Side-chain replacements in a minibinder for a fungal CRAL-TRIO protein

The starting design is a three-helix minibinder of 66 residues, set against a CRAL-TRIO domain-containing protein from Agaricomycetes.

Target sequence: MGKTHQVLTAPAPATEIGPVRTYTAEQQDKIRALREYADTLLLPESDSYHEWEKRWLDRWDTVPRYMRAAKWNLDDGKRRIKGTLEWRREFKPDLIPPDEVRIESETGKIILNGFDNQGRPILYMRPGRENTETSPRQLRHLVWCLERAKDFMPPGQDSLVIIVDYKSTTLRTNPSISIARKVLTILQQHYVETLGRALVVNLPMLLNFFYKGIAPFLDPITRDKMRFNPDLSELIPKEQLDADFGGDFEYEFEPVSYWEQVVSHCRIASDGTRVEEHKHEQGERPADREAEKADMSTDEVDSPYV

Starting binder: LSVDDFTPEQRASADIVRDYIKREGIDKKVAFKLLTDLILFVLSFSDGDKKRIELLDVFLNYVTSD

The predicted pose of the binder on its target:
């Protein structure tokens, strides 16, 4: 029992957040145009979901991410971001109650803990720990975890790392094709440009061979994001990396403690909404929060993301 | 779309996988499931190009067929 239940909620000290994205003047014009278009699509302020759409759209990285996914084609960016606004109105990822999905987390099949050497939050996926029969709740749990990973991102960060551990994976622990297809749609269309890296470990030789077989069908960016059996310590500080994966972080998953830490850190209320935020009259001002983002972003580079 | 729509590199890769599955006696239902899961996982990080997805479906059926 020399292990800890602590969830690491901040990068290692002195971590430089990156990579920093830079855009040409033409690209910046397209970002502005797409933001203006998307603003026209927001629900009326009288709609109870308006505040959640605006919160999502106003996140500094949202619109640039859609332009990157659209390969800087503005009309395609418009189509993509409209599709996500419509999907969010139906799915309401901002409003998933923690208790609705907690049972899915109880084996540690998806764990959010620690950060890589560029300050990306790490999402550990262990398919072999699957604990429930196929249901829509598995999909809602995944989306809940992706939203919490976004909440873990330090200022200036816009992507996450997924570590996929194939150890003990069986055909029964994989999701149904129906669920897997829905996961595909959500990640490709509604969490565009969110993956910084996919680090696949303990991949059986047959699956590695199959990956090489499909690689010629993949776009180059997707191929570059994926690393198979990498040396994780080159990408993740050892103090941030779970000891099960060769790090120095002696983590022991305990489901009650884990869930409470993530929910509390992300300030998620029992109905899925946010716990009331600090008001500037309570010692924190909006300018202070924006200055924190600017300090992380502007000290070393001229960045267009501000 | 069909295998005739593959690039030469894609066709060579598909033939290698198809021949391997046959040579090693891998159960085609197992291969189909493993490839499907892998394709869906990898595509989750892709740009969602419809032609690419269709070609991967052709690949999946081709390499696991008789």
């Amino acid at each position: 029992m020399g292990k800890t239940h602590q969830v690491l909620t901040a990068p290692a000290p002195a971590t430089e957040i990156g990579p920093v994205r830079t855009y040409t003047a033409e690209q910046q014009d397209k970002i502005r145009a797409l933001r203006e278009y998307a603003d026209t699509l927001l629900l009326p302020e009288s709609d109870s979901y308006h505040e959640w759409e605006k919160r999502w759209l106003d996140r500094w990285d949202t619109v640039p991410r859609y332009m990157r996914a659209a390969k800087w084609n503005l009309d395609d960016g418009k189509r993509r971001i409209k599709g996500t606004l419509e999907w969010r109105r139906e799915f309401k990822p901002d409003l998933i109650p923690p208790d609705e999905v907690r049972i899915e987390s109880e084996t540690g099949k998806i764990i959010l803990n620690g950060f890589d050497n560029q300050g990306r939050p790490i999402l550990y996926m262990r398919p072999g720990r699957e604990n429930t029969e196929t249901s829509p709740r598995q999909l809602r749990h995944l989306v809940w975890c992706l939203e919490r990973a976004k909440d873990f991102m330090p200022p200036g960060q816009d992507s996450l790392v997924i570590i996929v551990d194939y150890k003990s994976t069986t055909l029964r622990t994989n999701p149904s094709i129906s669920i897997a297809r829905k996961v595909l749609t959500i990640l490709q269309q509604h969490y565009v440009e969110t993956l910084g890296r996919a680090l696949v470990v303990n991949l059986p030789m047959l699956l590695n061979f199959f990956y090489k077989g499909i690689a010629p069908f993949l776009d180059p960016i997707t191929r570059d994001k994926m690393r198979f059996n990498p040396d994780l310590s080159e990408l993740i500080p050892k103090e941030q990396l779970d000891a099960d994966f060769g790090g120095d972080f002696e983590y022991e998953f305990e489901p009650v403690s884990y869930w409470e830490q993530v929910v509390s850190h992300c300030r998620i209320a029992s109905d899925g909404t946010r716990v009331e935020e600090h008001k500037h009259e309570q010692g924190e001002r909006p300018a202070d929060r924006e200055a924190e983002k600017a300090d992380m972003s502007t000290d070393e580079v001229d960045s267009p993301y501000v | 779309l069909s295998v005739d729509d593959f690039t030469p590199e894609q066709r060579a890769s598909a033939d290698i996988v198809r021949d391997y599955i046959k040579r090693e006696g891998i159960d085609k239902k197992v291969a189909f499931k493993l490839l499907t899961d892998l394709i869906l996982f990898v595509l989750s990080f892709s740009d969602g190009d419809k032609k690419r997805i269709e070609l991967l479906d052709v690949f999946l059926n081709y390499v696991t067929s008789d």

The binder's second helix runs through a largely hydrophobic site and reaches the target's strands. Its first and third helices cover the target's helical stretch from L206 to F217. Below, positions up to 66 are the binder's, and all higher numbers are the target's. None of these binders has been made or tested, so every structure and binding effect is a prediction.

Step 1. Q: Binder V42 touches target Y211, I214, L218 and M226, while L43 rests on L184. What do V42L and L43N do? A: Predicted binding is weaker, and the start remains the incumbent, the best design so far. L42 loses target I214. N43 still meets L184, but a polar amide probably suits that greasy neighbour less well.

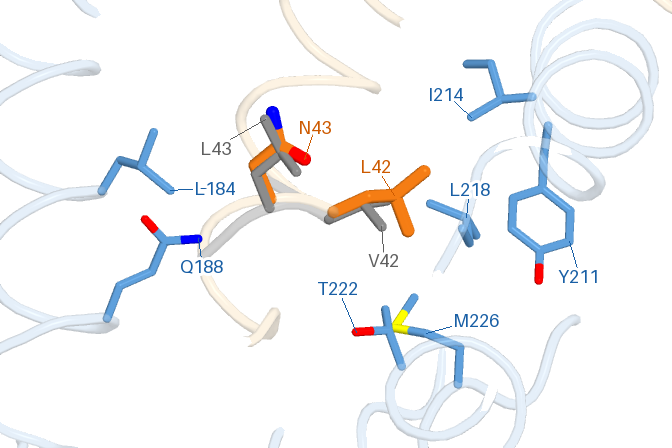
V42L and L43N near target L184, Y211 and I214, with old side chains gray, new ones orange and target residues blue. The close-ups each come from a single predicted structure, whose polar contacts are dashed; the text counts only contacts that most of the models share.

Step 2. Q: Binder F41 lies against target V164, V200 and M226, and F59 against G213, I214 and F217. How do F41N and F59A fare? A: They weaken predicted binding. N41 trades its packing for a hydrogen bond to target Y166, and A59 reaches only F217. That bond likely cannot repay the loss of both rings.

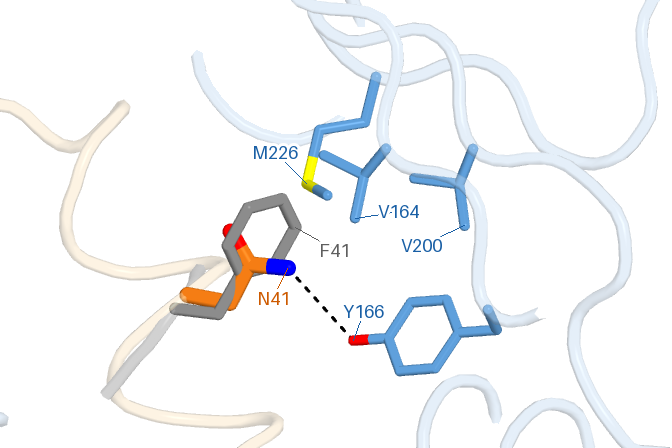
F41N with target V164, Y166, V200 and M226.

Step 3. Q: What if F41I alters that same pocket, together with F45Y, where the binder's ring touches target I162 and L195? A: Predicted binding is far weaker. I41 keeps only M226. Y45 lies against target R197, A198, K225 and M226, hydrogen bonding to the A198 backbone. An underfilled pocket and the cost of burying a hydroxyl could both contribute.

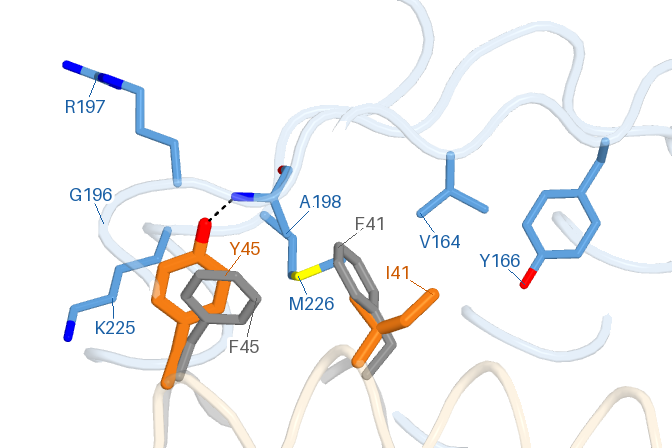
F41I and F45Y near target V164, R197, A198 and M226, with the old binder laid onto the new pose.

Step 4. Q: Binder A31 grazes target F210, and L40 leans on R181. What comes of A31I and L40Y? A: Predicted binding is about the same, so the incumbent stays. I31 settles against F210, and Y40 covers target A180, R181 and L184. Losses elsewhere, including binder L34's contact with F210, may cancel these gains.

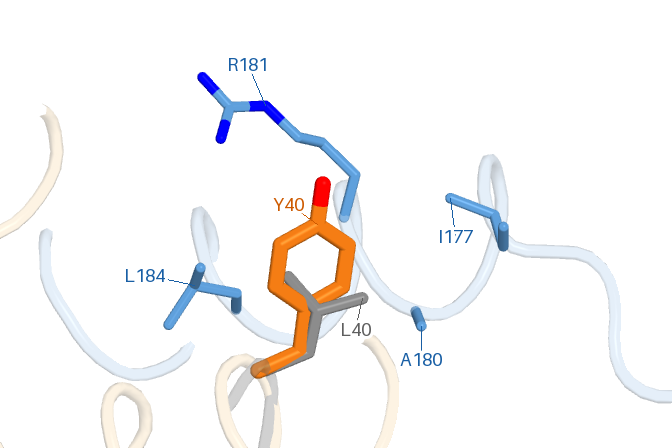
L40Y beside target I177, A180, R181 and L184.

Step 5. Q: Binder F41 and V42 both touch target M226. What happens when F41G and V42F move the ring along by one position? A: The result is far weaker predicted binding. F42 adds target T222 and F228 to valine's contacts, but G41 hardly reaches M226. A ring next door apparently cannot fill the vacancy, and glycine may also loosen the helix.

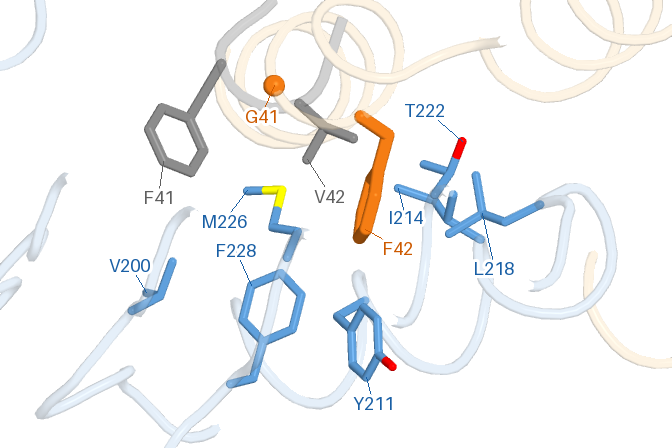
F41G and V42F among target V200, Y211, M226 and F228.

Step 6. Q: Binder K33 only brushes target L171 and N174, while L38 sits against F210, Y211 and I214. What about K33Y and L38V? A: Predicted binding is stronger, and both replacements enter the incumbent. Y33 rests on N174, V38 keeps Y211 and I214, and binder F41 shifts from V200 to Y211. Tyrosine's broader surface may help, though neither replacement is tested alone.

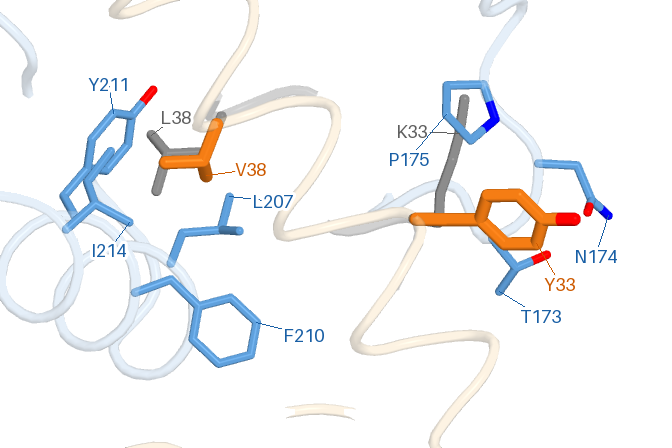
K33Y and L38V with target N174, F210, Y211 and I214.

Step 7. Q: Binder V17 meets target F209 and F210, and F41 now meets V164, Y211 and M226. How do V17W and F41W compare? A: Predicted binding becomes far weaker. W17 adds target G213, while W41 reaches M125 and I162 but leaves M226. Binder S13 and I16 lose packing, suggesting that the bulky rings disturb the surrounding fit.

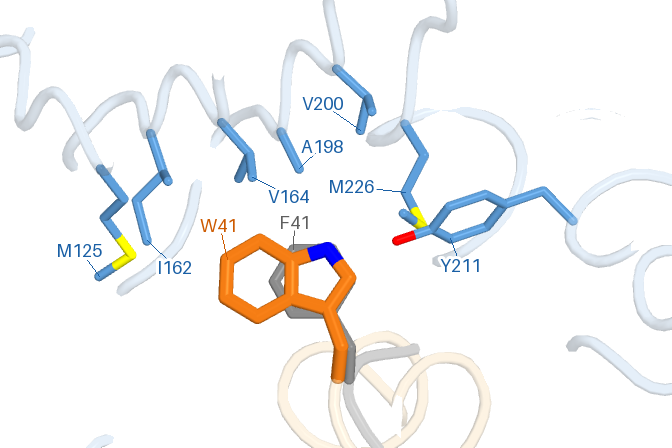
F41W among target M125, I162, V164, Y211 and M226.

Step 8. Q: Binder Q10 hydrogen bonds to the backbone of target P216, and I39 touches I214. What follows from Q10I and I39Y? A: This pair gives weaker predicted binding. I10 still touches P216 and F217 but cannot make the bond, and Y39 turns to F210. Binder S13 also loses its bond to target G213, so the first helix is probably less well anchored.

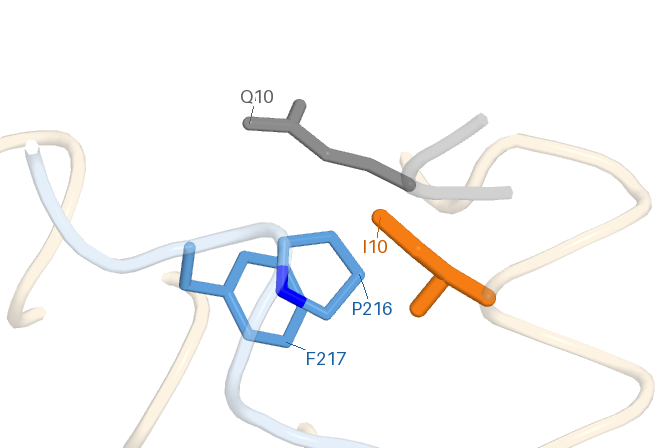
Q10I beside target P216 and F217.

Step 9. Q: Binder L40 now touches target A180 and R181, while I53 has no steady partner on the target. What do L40Y and I53E bring? A: Predicted binding is stronger, and both are carried forward. Y40 adds L184 and a hydrogen bond to R181, and E53 bonds to target Q188. L40Y also appears in the neutral step 4, so the gain may come from E53 or from a better seated tyrosine in this background.

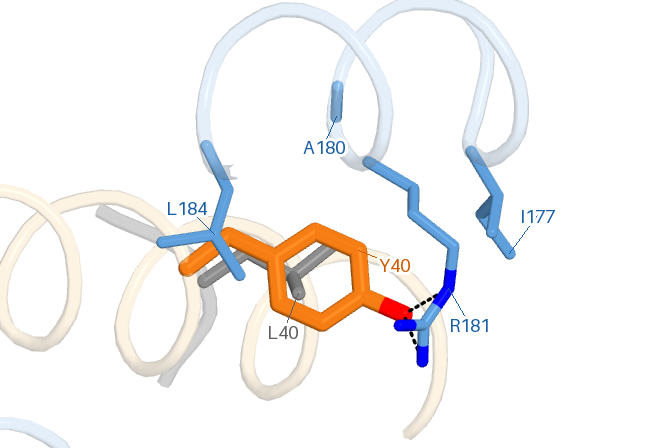
L40Y against target I177, A180, R181 and L184.

Step 10. Q: Binder V38 now contacts target F210, Y211 and I214, and Y40 spans A180, R181 and L184. Where do V38L and Y40N lead? A: They lead to weaker predicted binding. L38 has the same partners as valine, whereas N40 retains only L184. Losing tyrosine's packing and hydrogen bond is the likelier cause.

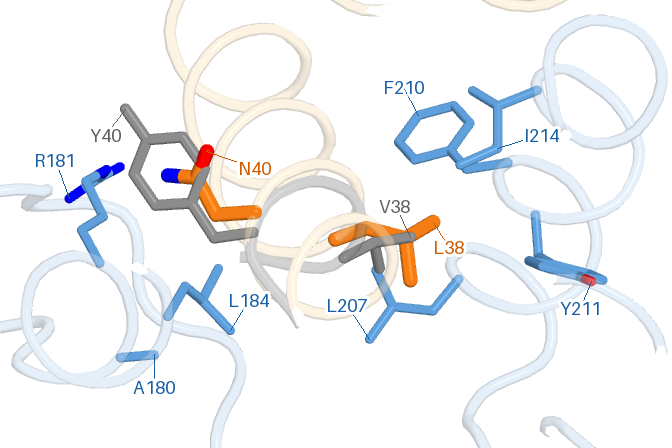
V38L and Y40N with target R181, L184, F210, Y211 and I214.

Step 11. Q: Binder A31 skims target F210, while R52 forms a salt bridge with D219 and bonds to the F217 backbone. What is the effect of A31M and R52F? A: Binding is predicted to be weaker. M31 packs against target L206 and F210, but F52 touches only L218. The added hydrophobic contact probably cannot replace arginine's charge pairing and hydrogen bonding.

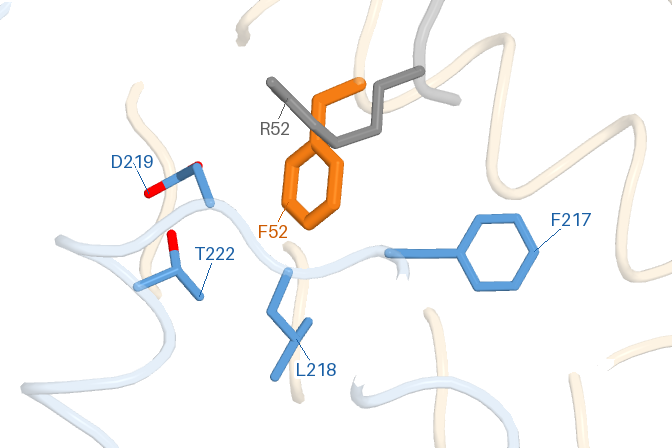
R52F near target F217, L218, D219 and T222.

Step 12. Q: Binder V38 still meets target F210, Y211 and I214. Binder D47 forms a salt bridge with target K71 but lies close to the negative D219. How do V38L and D47N turn out? A: Stronger predicted binding makes this the new incumbent. L38 keeps the same partners. N47 gives up the salt bridge, touches target A69 and hydrogen bonds to E193. Relief of charge repulsion is a plausible reason, although the restored leucine may contribute.

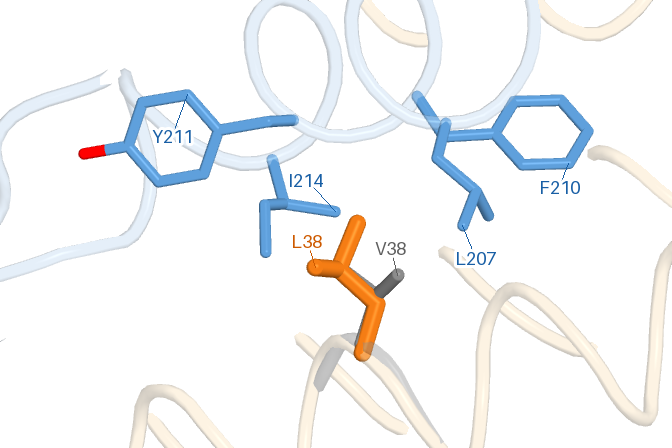
V38L among target L207, F210, Y211 and I214.

Step 13. Q: Binder S13 bonds to the backbone of target G213, and V17 rests on F209 and F210. What happens with S13D and V17F? A: Predicted binding comes out weaker. D13 touches G213 and P216 without the bond, as expected of a carboxylate with no hydrogen to donate. F17 adds target K212 and G213, but binder I16, I21 and I26 lose contacts, perhaps through crowding.

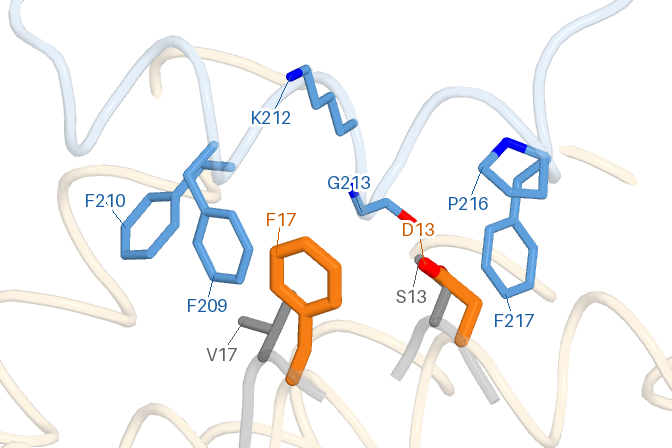
S13D and V17F beside target F209, F210, G213 and P216.

Step 14. Q: Binder I26 lies on target L206, and A31 is just within reach of F210. What do I26F and A31V do? A: Predicted binding is essentially unchanged, and the incumbent stands. F26 keeps L206, and V31 meets F210 more fully. As in step 4, extra bulk in this region seems to buy little.

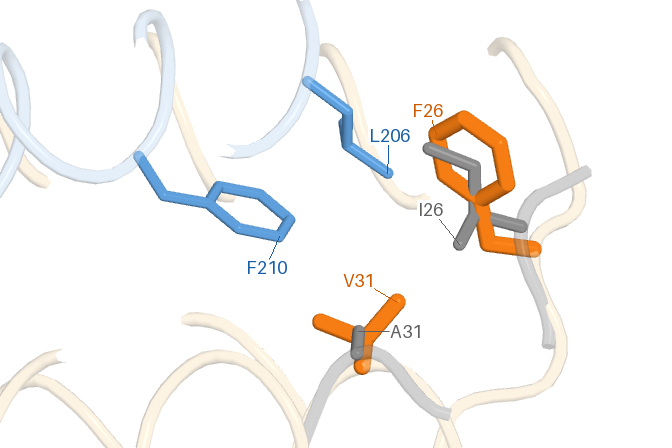
I26F and A31V with target L206 and F210.

The best design overall comes from step 12, with far stronger predicted binding than the start and a confidently modelled interface. It carries K33Y, L40Y, D47N and I53E, and position 38 is leucine again.

Final binder: LSVDDFTPEQRASADIVRDYIKREGIDKKVAFYLLTDLIYFVLSFSNGDKKREELLDVFLNYVTSD

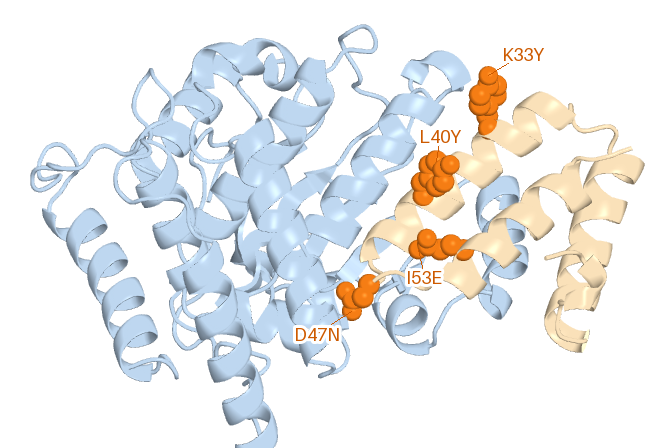
The whole final complex, with the target pale blue, the binder pale orange and side chains that differ from the start as orange spheres.

What does this target want from a binder? The predictions favor a closely fitted, hydrophobic second helix. Binder F41 faces target V164, V200 and M226, supported by F45 and the aliphatic L38, I39, V42 and L43. Every variant that replaces F41, whether with something smaller, more polar or larger, has weaker predicted binding, though each also carries another replacement. On the flanking helices, the favored designs keep a compact V17 against target F209 and F210, and an aromatic F59 against I214 and F217.

Around that core, the predictions favor well-placed polar groups: binder Q10 and S13 donating hydrogen bonds to the target backbone, a positive R52 and a neutral N47 near target D219, and E53 beside target Q188. Tyrosines at binder positions 33 and 40 cover the target helix from I177 to L184. Because the replacements come in pairs, their individual shares remain uncertain. The predictions argue against trading hydrogen bond donors for purely hydrophobic side chains or placing large rings at position 17, and they show no clear reward for enlarging positions 26 and 31.